# Mutating an antibody Fv against a DUF1801 domain-containing protein

Target, a DUF1801 domain-containing protein from the Terrabacteria group: MATGKQHPHTAMPSTDELRELIARLHPHHEALYLATHALVLDAVPDVRSEVDLVDGSIGYGARQFGYGGWGMAALQAHKGYVSLFFMQGVELPDPDEVLEGSGKLLRHVKLRSVETLETRAVALRALLSAAKGLHAS

Starting Fv: VH: QVQLVQSGAEVKKPGSSVKVSCKASGYPFDYLDINWVRQAPGQGLEWIGQIEPYDGKTNYNAKFQGRVTITVDKSTTTAYMELSSLRSEDTAVYFCAGSIDFYEPRVLHYWGQGTTVTVSS VL: DIQMTQSPSSLSASVGDRVTITCKASQDIGDSLAWYQQKPGKAPKFLIYYADELKWGVPDRFSGSGSGTDFTLTISSLQPEDFATYFCQQSKSLPLTFGQGTKLEIK

The two are predicted to dock like this:
């Protein structure tokens, strides 16, 4: 395996790694971050996840579901919100128009409260399900 | 973690060319837009151009159009900036910088260590 | 091209001071504004994006504000390691353009 290619993490995060990731979050971002992470795991129960403590993010689906080593989705904390990224979001059906971003492939949803997360939960689960299935055909 | 590692310092004569490399690791190369920025001694920052490794699209500052070529080699996850027809005012530190969607498009989130290019006779 | 003008070009302050640096865009850039810190002999470090969002791991004493054409970077309680030059950069459109820099010297 001497390719020189690196990934931040390839294993499921421990509870301690997750707690360290959120240790610098404001209190309401901790709850929002954990709730969003739980929504992803519930929507895609077989997804593998990994923590990047340098950038404060969780990656989902590396080397799963037809995705490469960088996966299908990622969750990132910001000072004022949590972003759920879809690595090939431009390819996803978005009937509720919740996706934002101008990148080539990536789209994201900004979540500023648990209330917003709950309001958008059906749309987010649909996006996660679509992302999981994107390369099945 | 994202890392950008650049080639070493260069001393060049006027009229020649320089090619600086920037090896990226720690992020999927197709999602990492590579920008080149220079800084003359005691001066501010000047954007030269960028390349999008996903499709090879380049954008150049008009000031450098015709003298600069930015390329990538996806197999080595390396970007290159070649500046031709060098003049003494091209003496500067040349940085590569990566932009990703996680933060904000067209913001330079990760920087190489810089490559000093000195143009003198 | 969108021109970015910083002020002041330099300033001196003491540890513990509150410092404010301003950046003005030649046209409306919304919140498409980033801030960088550069120490002598080093590459710039990315601090703030979208005018007011701190990069993960940046100390809470740093904050950004503004929209449209007028932006500020504030350091609420200056520390010795904050001695550096600070640049703003507009991310609205190409070519990317920077303010000329503000050199912060600690007395």
């Amino acid at each position: 395996m001497a390719t020189g290619k690196q990934h931040p993490h390839t294993a499921m995060p421990s509870t301690d790694e997750l707690r360290e990731l959120i240790a610098r979050l404001h209190p309401h971002h901790e709850a929002l971050y954990l709730a969003t992470h739980a929504l992803v795991l519930d929507a895609v129960p077989d997804v593998r996840s990994e923590v990047d403590l340098v950038d404060g993010s969780i990656g989902y689906g590396a080397r799963q579901f037809g995705y490469g080593g960088w996966g299908m989705a990622a969750l990132q904390a910001h000072k004022g919100y949590v972003s759920l990224f879809f690595m090939q979001g431009v390819e996803l059906p978005d009937p509720d128009e919740v996706l934002e971003g101008s990148g080539k492939l990536l789209r994201h949803v900004k979540l500023r409260s648990v209330e917003t997360l709950e309001t958008r939960a059906v749309a987010l689960r649909a996006l996660l399900s679509a992302a999981k299935g994107l390369h099945a055909s | 973690q994202v890392q950008l590692v650049q080639s070493g310092a260069e001393v060049k004569k006027p009229g020649s060319s320089v090619k600086v490399s920037c090896k990226a690791s720690g992020y999927p190369f197709d999602y990492l837009d590579i920008n080149w920025v220079r800084q003359a001694p005691g001066q501010g920052l000047e954007w030269i151009g960028q390349i999008e490794p996903y499709d090879g699209k380049t954008n150049y500052n008009a000031k450098f159009q015709g003298r600069v070529t930015i390329t990538v080699d996806k197999s080595t996850t390396t970007a290159y900036m070649e500046l031709s027809s060098l003049r003494s005012e091209d003496t500067a530190v040349y940085f590569c910088a990566g932009s990703i969607d996680f933060y904000e498009p067209r913001v330079l989130h990760y920087w190489g260590q810089g490559t000093t290019v000195t143009v003198s006779s | 091209d969108i021109q970015m003008t910083q002020s002041p070009s330099s300033l001196s302050a003491s540890v513990g001071d509150r410092v404010t640096i301003t950046c003005k865009a030649s046209q409306d850039i919304g919140d498409s504004l980033a801030w960088y810190q550069q120490k002598p002999g080093k590459a710039p470090k990315f601090l703030i994006y979208y005018a007011d969002e701190l990069k993960w791991g940046v100390p809470d004493r740093f904050s950004g504000s503004g929209s449209g054409t007028d932006f500020t970077l504030t350091i609420s309680s200056l520390q010795p390691e904050d001695f550096a030059t600070y640049f703003c950069q507009q991310s609205k459109s190409l070519p990317l353009t920077f303010g000329q820099g503000t050199k912060l010297e600690i007395k």

Binder residues carry HC (heavy chain) or LC (light chain), numbered sequentially along each chain; unprefixed residues are the target's. The site spans helix residues L21 and R24, strand residues H78, Y81 and F85, and loops bearing D55, W70, K79, M87 and G101 to L106.

Structures and binding effects here are a model's educated guesses, and none has been measured. Each mutant is compared with the parent, the best design so far.

## LC Y50->F

LC Y50, in CDR-L2, has no steady target contact. Does its hydroxyl matter?

Result: The predicted effect is negative. The mutant cannot be placed confidently on the target, and the contacts do not explain why.

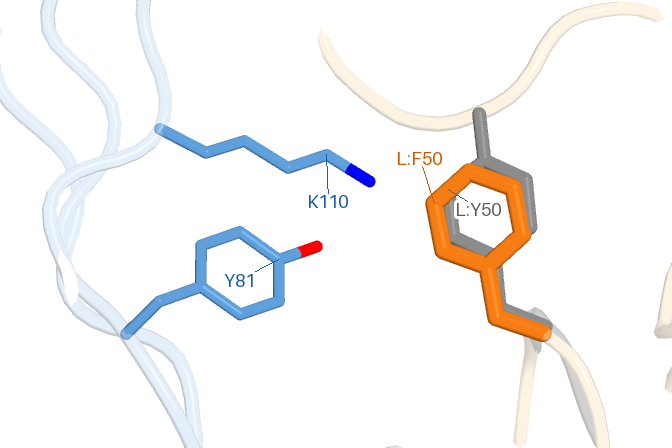
LC Y50->F overlaid on the parent's pose near Y81 and K110, with the old side chain gray, the new orange and target residues blue. Throughout, dashed lines are the polar contacts of just the one model drawn; the text follows the consensus of the predictions, so the two can differ.

## LC Y49->K

Framework residue LC Y49 lies against H78 and hydrogen-bonds to it. What happens with lysine?

Result: The mutant is predicted to bind more weakly. No reliable pose emerges; a flexible, charged chain probably replaces the ring poorly.

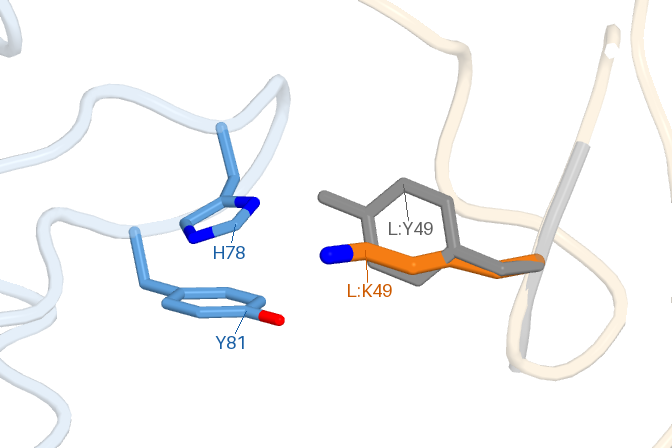
LC Y49->K overlaid on the parent's pose near H78 and Y81.

## HC P28->A

HC P28, in CDR-H1, rests on W70. How does alanine compare?

Result: The predicted effect is positive, making this the parent. Alanine keeps that contact, while HC Y27 gains G69 and HC I100 gains W70. Removing proline's constraint may let the loop settle closer.

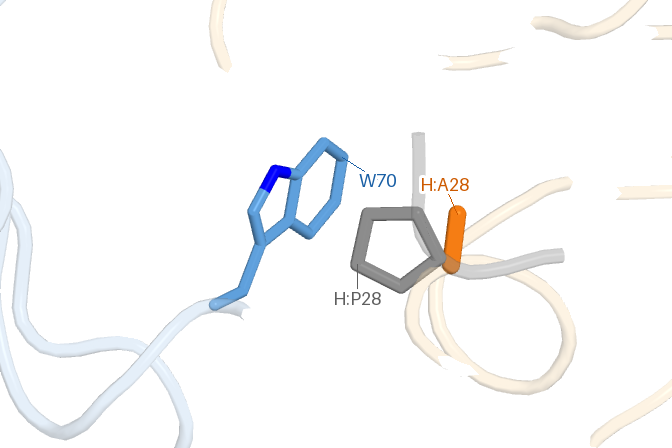
HC P28->A beside W70.

## HC D101->E and LC E53->N

HC D101, in CDR-H3, touches L106 and hydrogen-bonds to the G103 backbone. LC E53 contacts K79 and bonds to its backbone. What does this pair do?

Result: Predicted binding weakens. The pose shifts, with HC E101 bonding to the backbone from K104 to L106 and LC N53 to Y81. Lost packing on G69, W70 and M87 may outweigh these bonds.

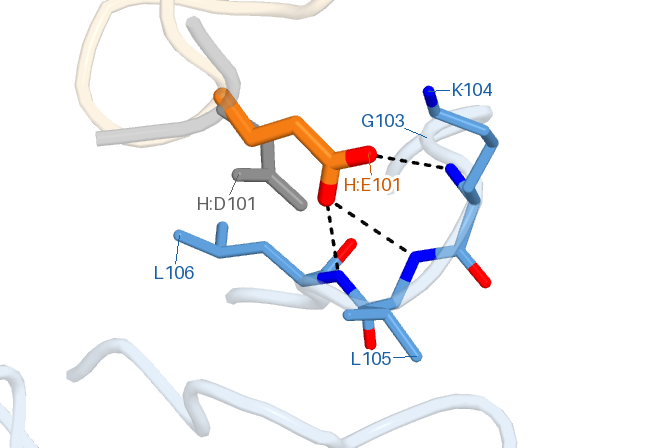
HC D101->E near G103 to L106, with the parent overlaid on the new pose.

## HC D30->I and LC E53->D

HC D30 only grazes L105, while LC E53 holds K79. How do a hydrophobe and a shorter acid fare?

Result: This mutant is predicted to bind more tightly and becomes the parent. HC I30 packs against L105, a natural nonpolar match. LC D53 keeps the K79 contacts and adds H78, and LC D52 now reaches K79. Either mutation could be responsible.

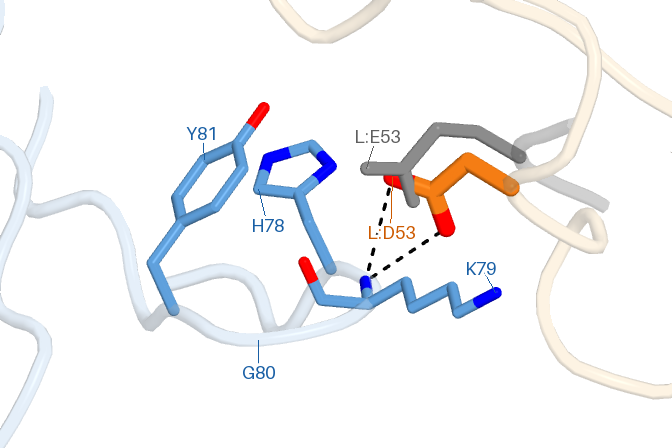
LC E53->D among H78, K79, G80 and Y81.

## HC D101->R and LC D53->Y

HC D101 now brushes F85, G103 and L106; LC D53 sits against H78 and K79. What follows from replacing both acids with larger residues?

Result: The predicted effect is strongly negative, and no trustworthy pose is found. Added bulk or lost negative charge near the target's lysines could be the cause.

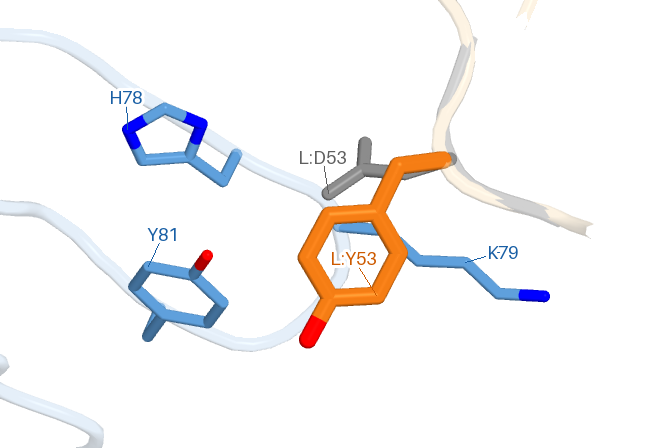
LC D53->Y overlaid on the parent's pose near H78, K79 and Y81.

## HC D101->E and HC H109->A

HC D101 makes only glancing contacts, and HC H109 has no steady partner. What do glutamate and alanine bring?

Result: Tighter binding is predicted, and both mutations carry forward. HC E101 contacts G101 and hydrogen-bonds to the side chain and backbone of S102; HC A109 has no steady contact. LC W56 gains a bond to the L21 backbone, though some packing on L106, A74 and D55 is lost.

Glutamate's reach may help, but it also appeared in a weaker-predicted pair, so context seems to matter.

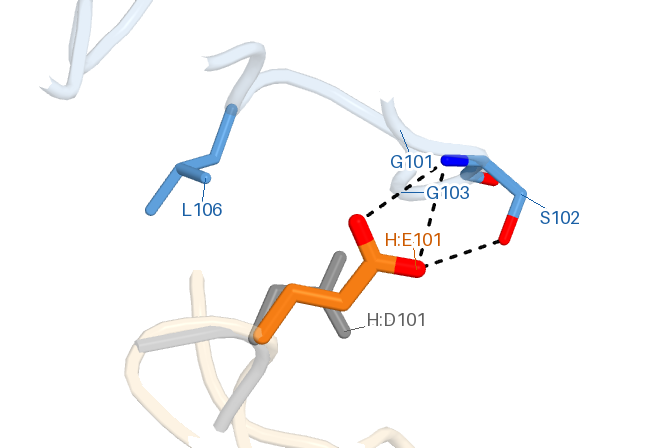
HC D101->E beside G101, S102, G103 and L106.

## HC E52->D and HC S99->A

HC E52, in CDR-H2, forms a salt bridge with K104; HC S99 makes no lasting contact. Does trimming both matter?

Result: Predicted binding is essentially unchanged, so the parent stays. HC D52 keeps the bridge, suggesting that either acid can serve. HC A99 remains unengaged, and HC Y31 gains a bond to the M87 backbone.

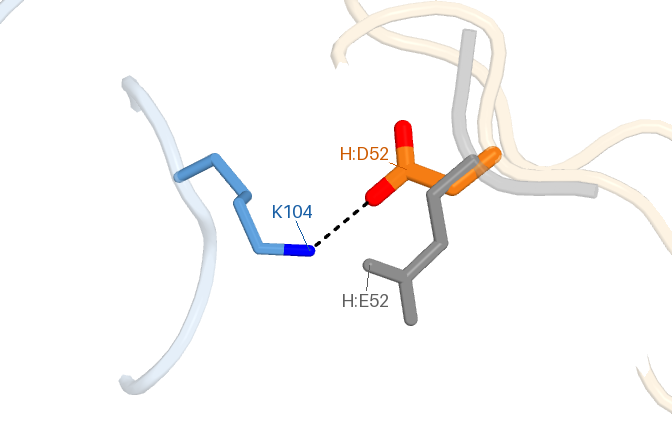
HC E52->D beside K104.

## HC A28->S and HC I30->T

HC A28 leans on W70 and HC I30 on L105. How do small hydroxyl-bearing residues compare?

Result: The mutant is predicted to bind more weakly. Serine retains W70, but threonine hardly reaches L105. That lost nonpolar contact is a plausible cause, despite added packing on L106 and D55.

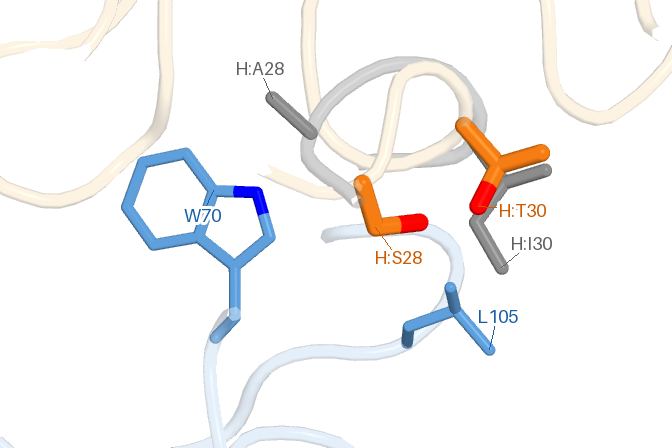
HC A28->S and HC I30->T beside W70 and L105.

## HC I30->Q and HC Y110->F

HC I30 covers L105, while HC Y110 contacts and hydrogen-bonds to the target's D55. What happens when both change?

Result: Predicted binding falls sharply. Neither new residue holds a steady contact, and the pose moves. HC E101 finds new backbone bonds, but packing on G69 and W70 is lost. Removing both a hydrophobic contact and a hydroxyl bond probably loosens the fit.

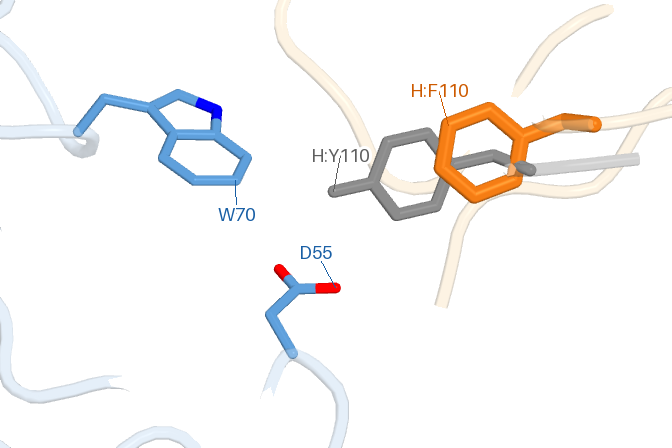
HC Y110->F with D55 and W70.

## HC A28->I and HC I30->N

HC A28 touches W70, and HC I30 touches L105. What if isoleucine occupies the first position and asparagine the second?

Result: The predicted effect is negative. HC I28 still meets W70, but HC N30 only skims L105, and gains at M87, A74 and D55 do not compensate. Again a polar residue seems to serve L105 poorly, though the added bulk may contribute.

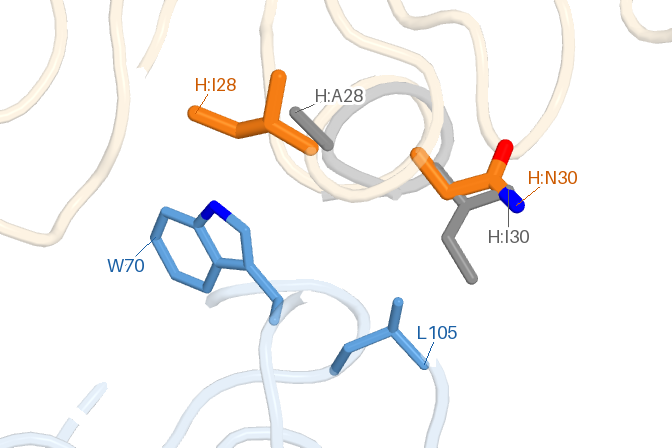
HC A28->I and HC I30->N beside W70 and L105.

## LC D52->R

LC D52 lies against K79 in a salt bridge. What does reversing its charge do?

Result: Weaker binding is predicted. Arginine scarcely touches K79, and LC D53 loses H78. Like charges probably push this loop away.

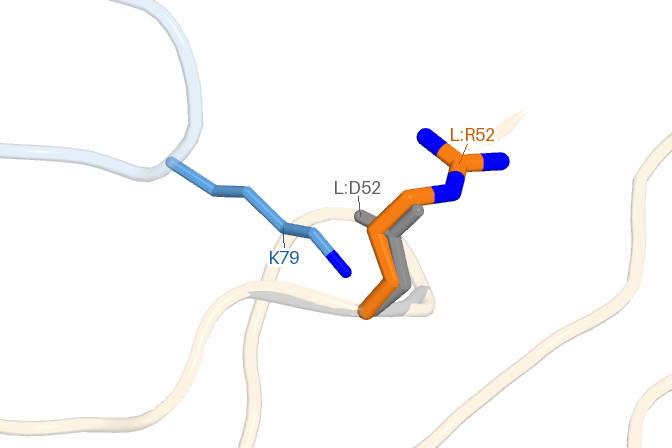
LC D52->R beside K79.

## HC F102->S and LC D53->N

HC F102 nestles among W70, F85, M87 and L106; LC D53 contacts H78 and K79. How do serine and asparagine fare?

Result: This pair is predicted to bind more weakly. Serine retains only F85, and asparagine only the K79 backbone bond. Both lose packing, so the blame cannot be divided.

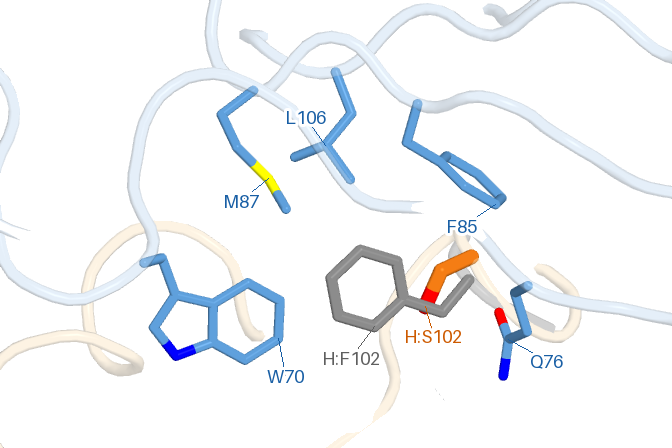
HC F102->S among W70, Q76, F85, M87 and L106.

## HC F102->N

HC F102 fills that same nonpolar cluster. What does an amide do here, with nothing else changed?

Result: The predicted effect is negative. Asparagine keeps F85 and hydrogen-bonds to Q76 but gives up W70, M87 and L106. HC I100 also loses L106, and HC E101 loses G101. The new bond apparently cannot replace the ring's hydrophobic packing.

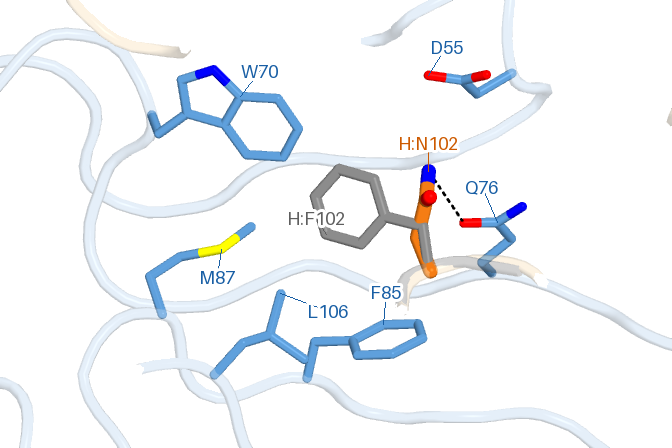
HC F102->N with the target's D55, W70, Q76, F85, M87 and L106.

## HC A28->G and HC D55->H

HC A28 sits against W70, and HC D55 lightly touches K104. What do glycine and histidine change?

Result: The mutant is predicted to bind more weakly. Glycine only grazes W70, histidine remains marginal to K104, and HC E52 trades its salt bridge for simple packing. The missing methyl, the missing charge or both may matter.

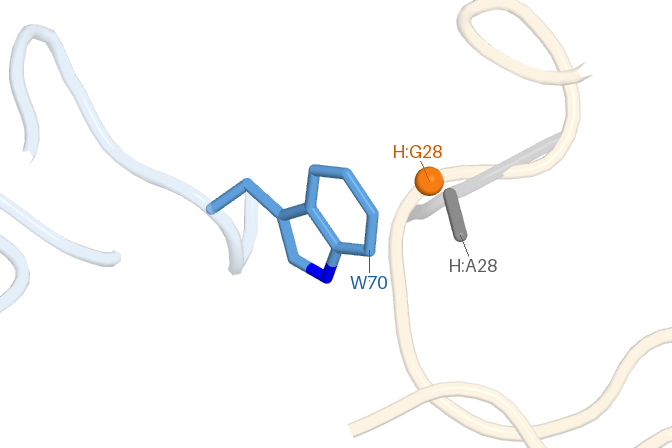
HC A28->G beside W70.

## HC Y31->K

HC Y31 spans W70, M87 and L105. How does lysine compare?

Result: The predicted effect is strongly negative. Lysine keeps W70 and L105 but loses M87. HC V2, HC I30 and HC Y54 lose W70, L105 and K104 respectively, despite new contacts from HC E52 and HC E101. The ring probably supports its neighbors' packing too.

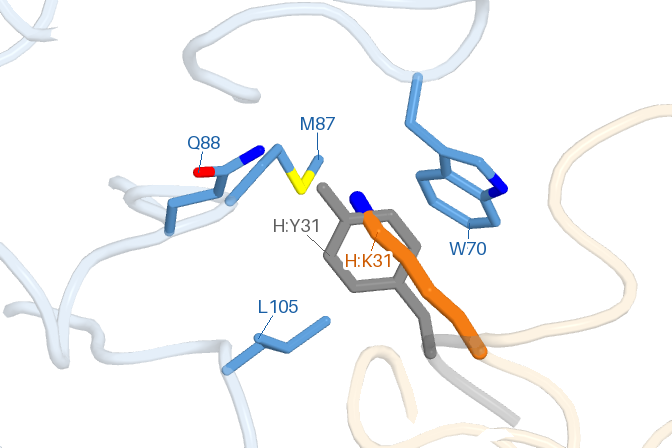
HC Y31->K among W70, M87, Q88 and L105.

## The best design

The best design carries HC P28->A, HC D30->I, HC D101->E, HC H109->A and LC E53->D. It is predicted to bind far more tightly than the starting Fv, with a confidently modelled interface.

Final Fv: VH: QVQLVQSGAEVKKPGSSVKVSCKASGYAFIYLDINWVRQAPGQGLEWIGQIEPYDGKTNYNAKFQGRVTITVDKSTTTAYMELSSLRSEDTAVYFCAGSIEFYEPRVLAYWGQGTTVTVSS VL: DIQMTQSPSSLSASVGDRVTITCKASQDIGDSLAWYQQKPGKAPKFLIYYADDLKWGVPDRFSGSGSGTDFTLTISSLQPEDFATYFCQQSKSLPLTFGQGTKLEIK

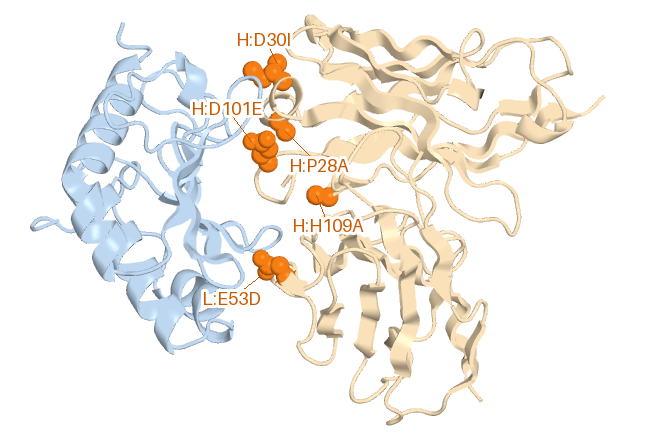
The final complex, with target pale blue, binder pale orange and mutated side chains as orange spheres.

## What this target wants

The predictions favor nonpolar cover for W70, F85, M87, L105 and L106, with aromatic rings at HC 31 and HC 102. Alanine suits HC 28 and isoleucine HC 30, although alternatives to these two appeared only in paired mutations.

Around this patch they favor acids: either one at HC 52 for K104, aspartates at LC 52 and LC 53 for K79, and, alongside HC A109, glutamate at HC 101 for S102. Tyrosines are best kept at LC 49 for H78, at HC 110 for the target's D55 and, for unclear reasons, at LC 50. HC Y103 and LC W56 also hold the modelled interface but were never varied.

The predictions argue against positive charge facing K79, lysine replacing interface tyrosines, and trading hydrophobic packing for an extra hydrogen bond.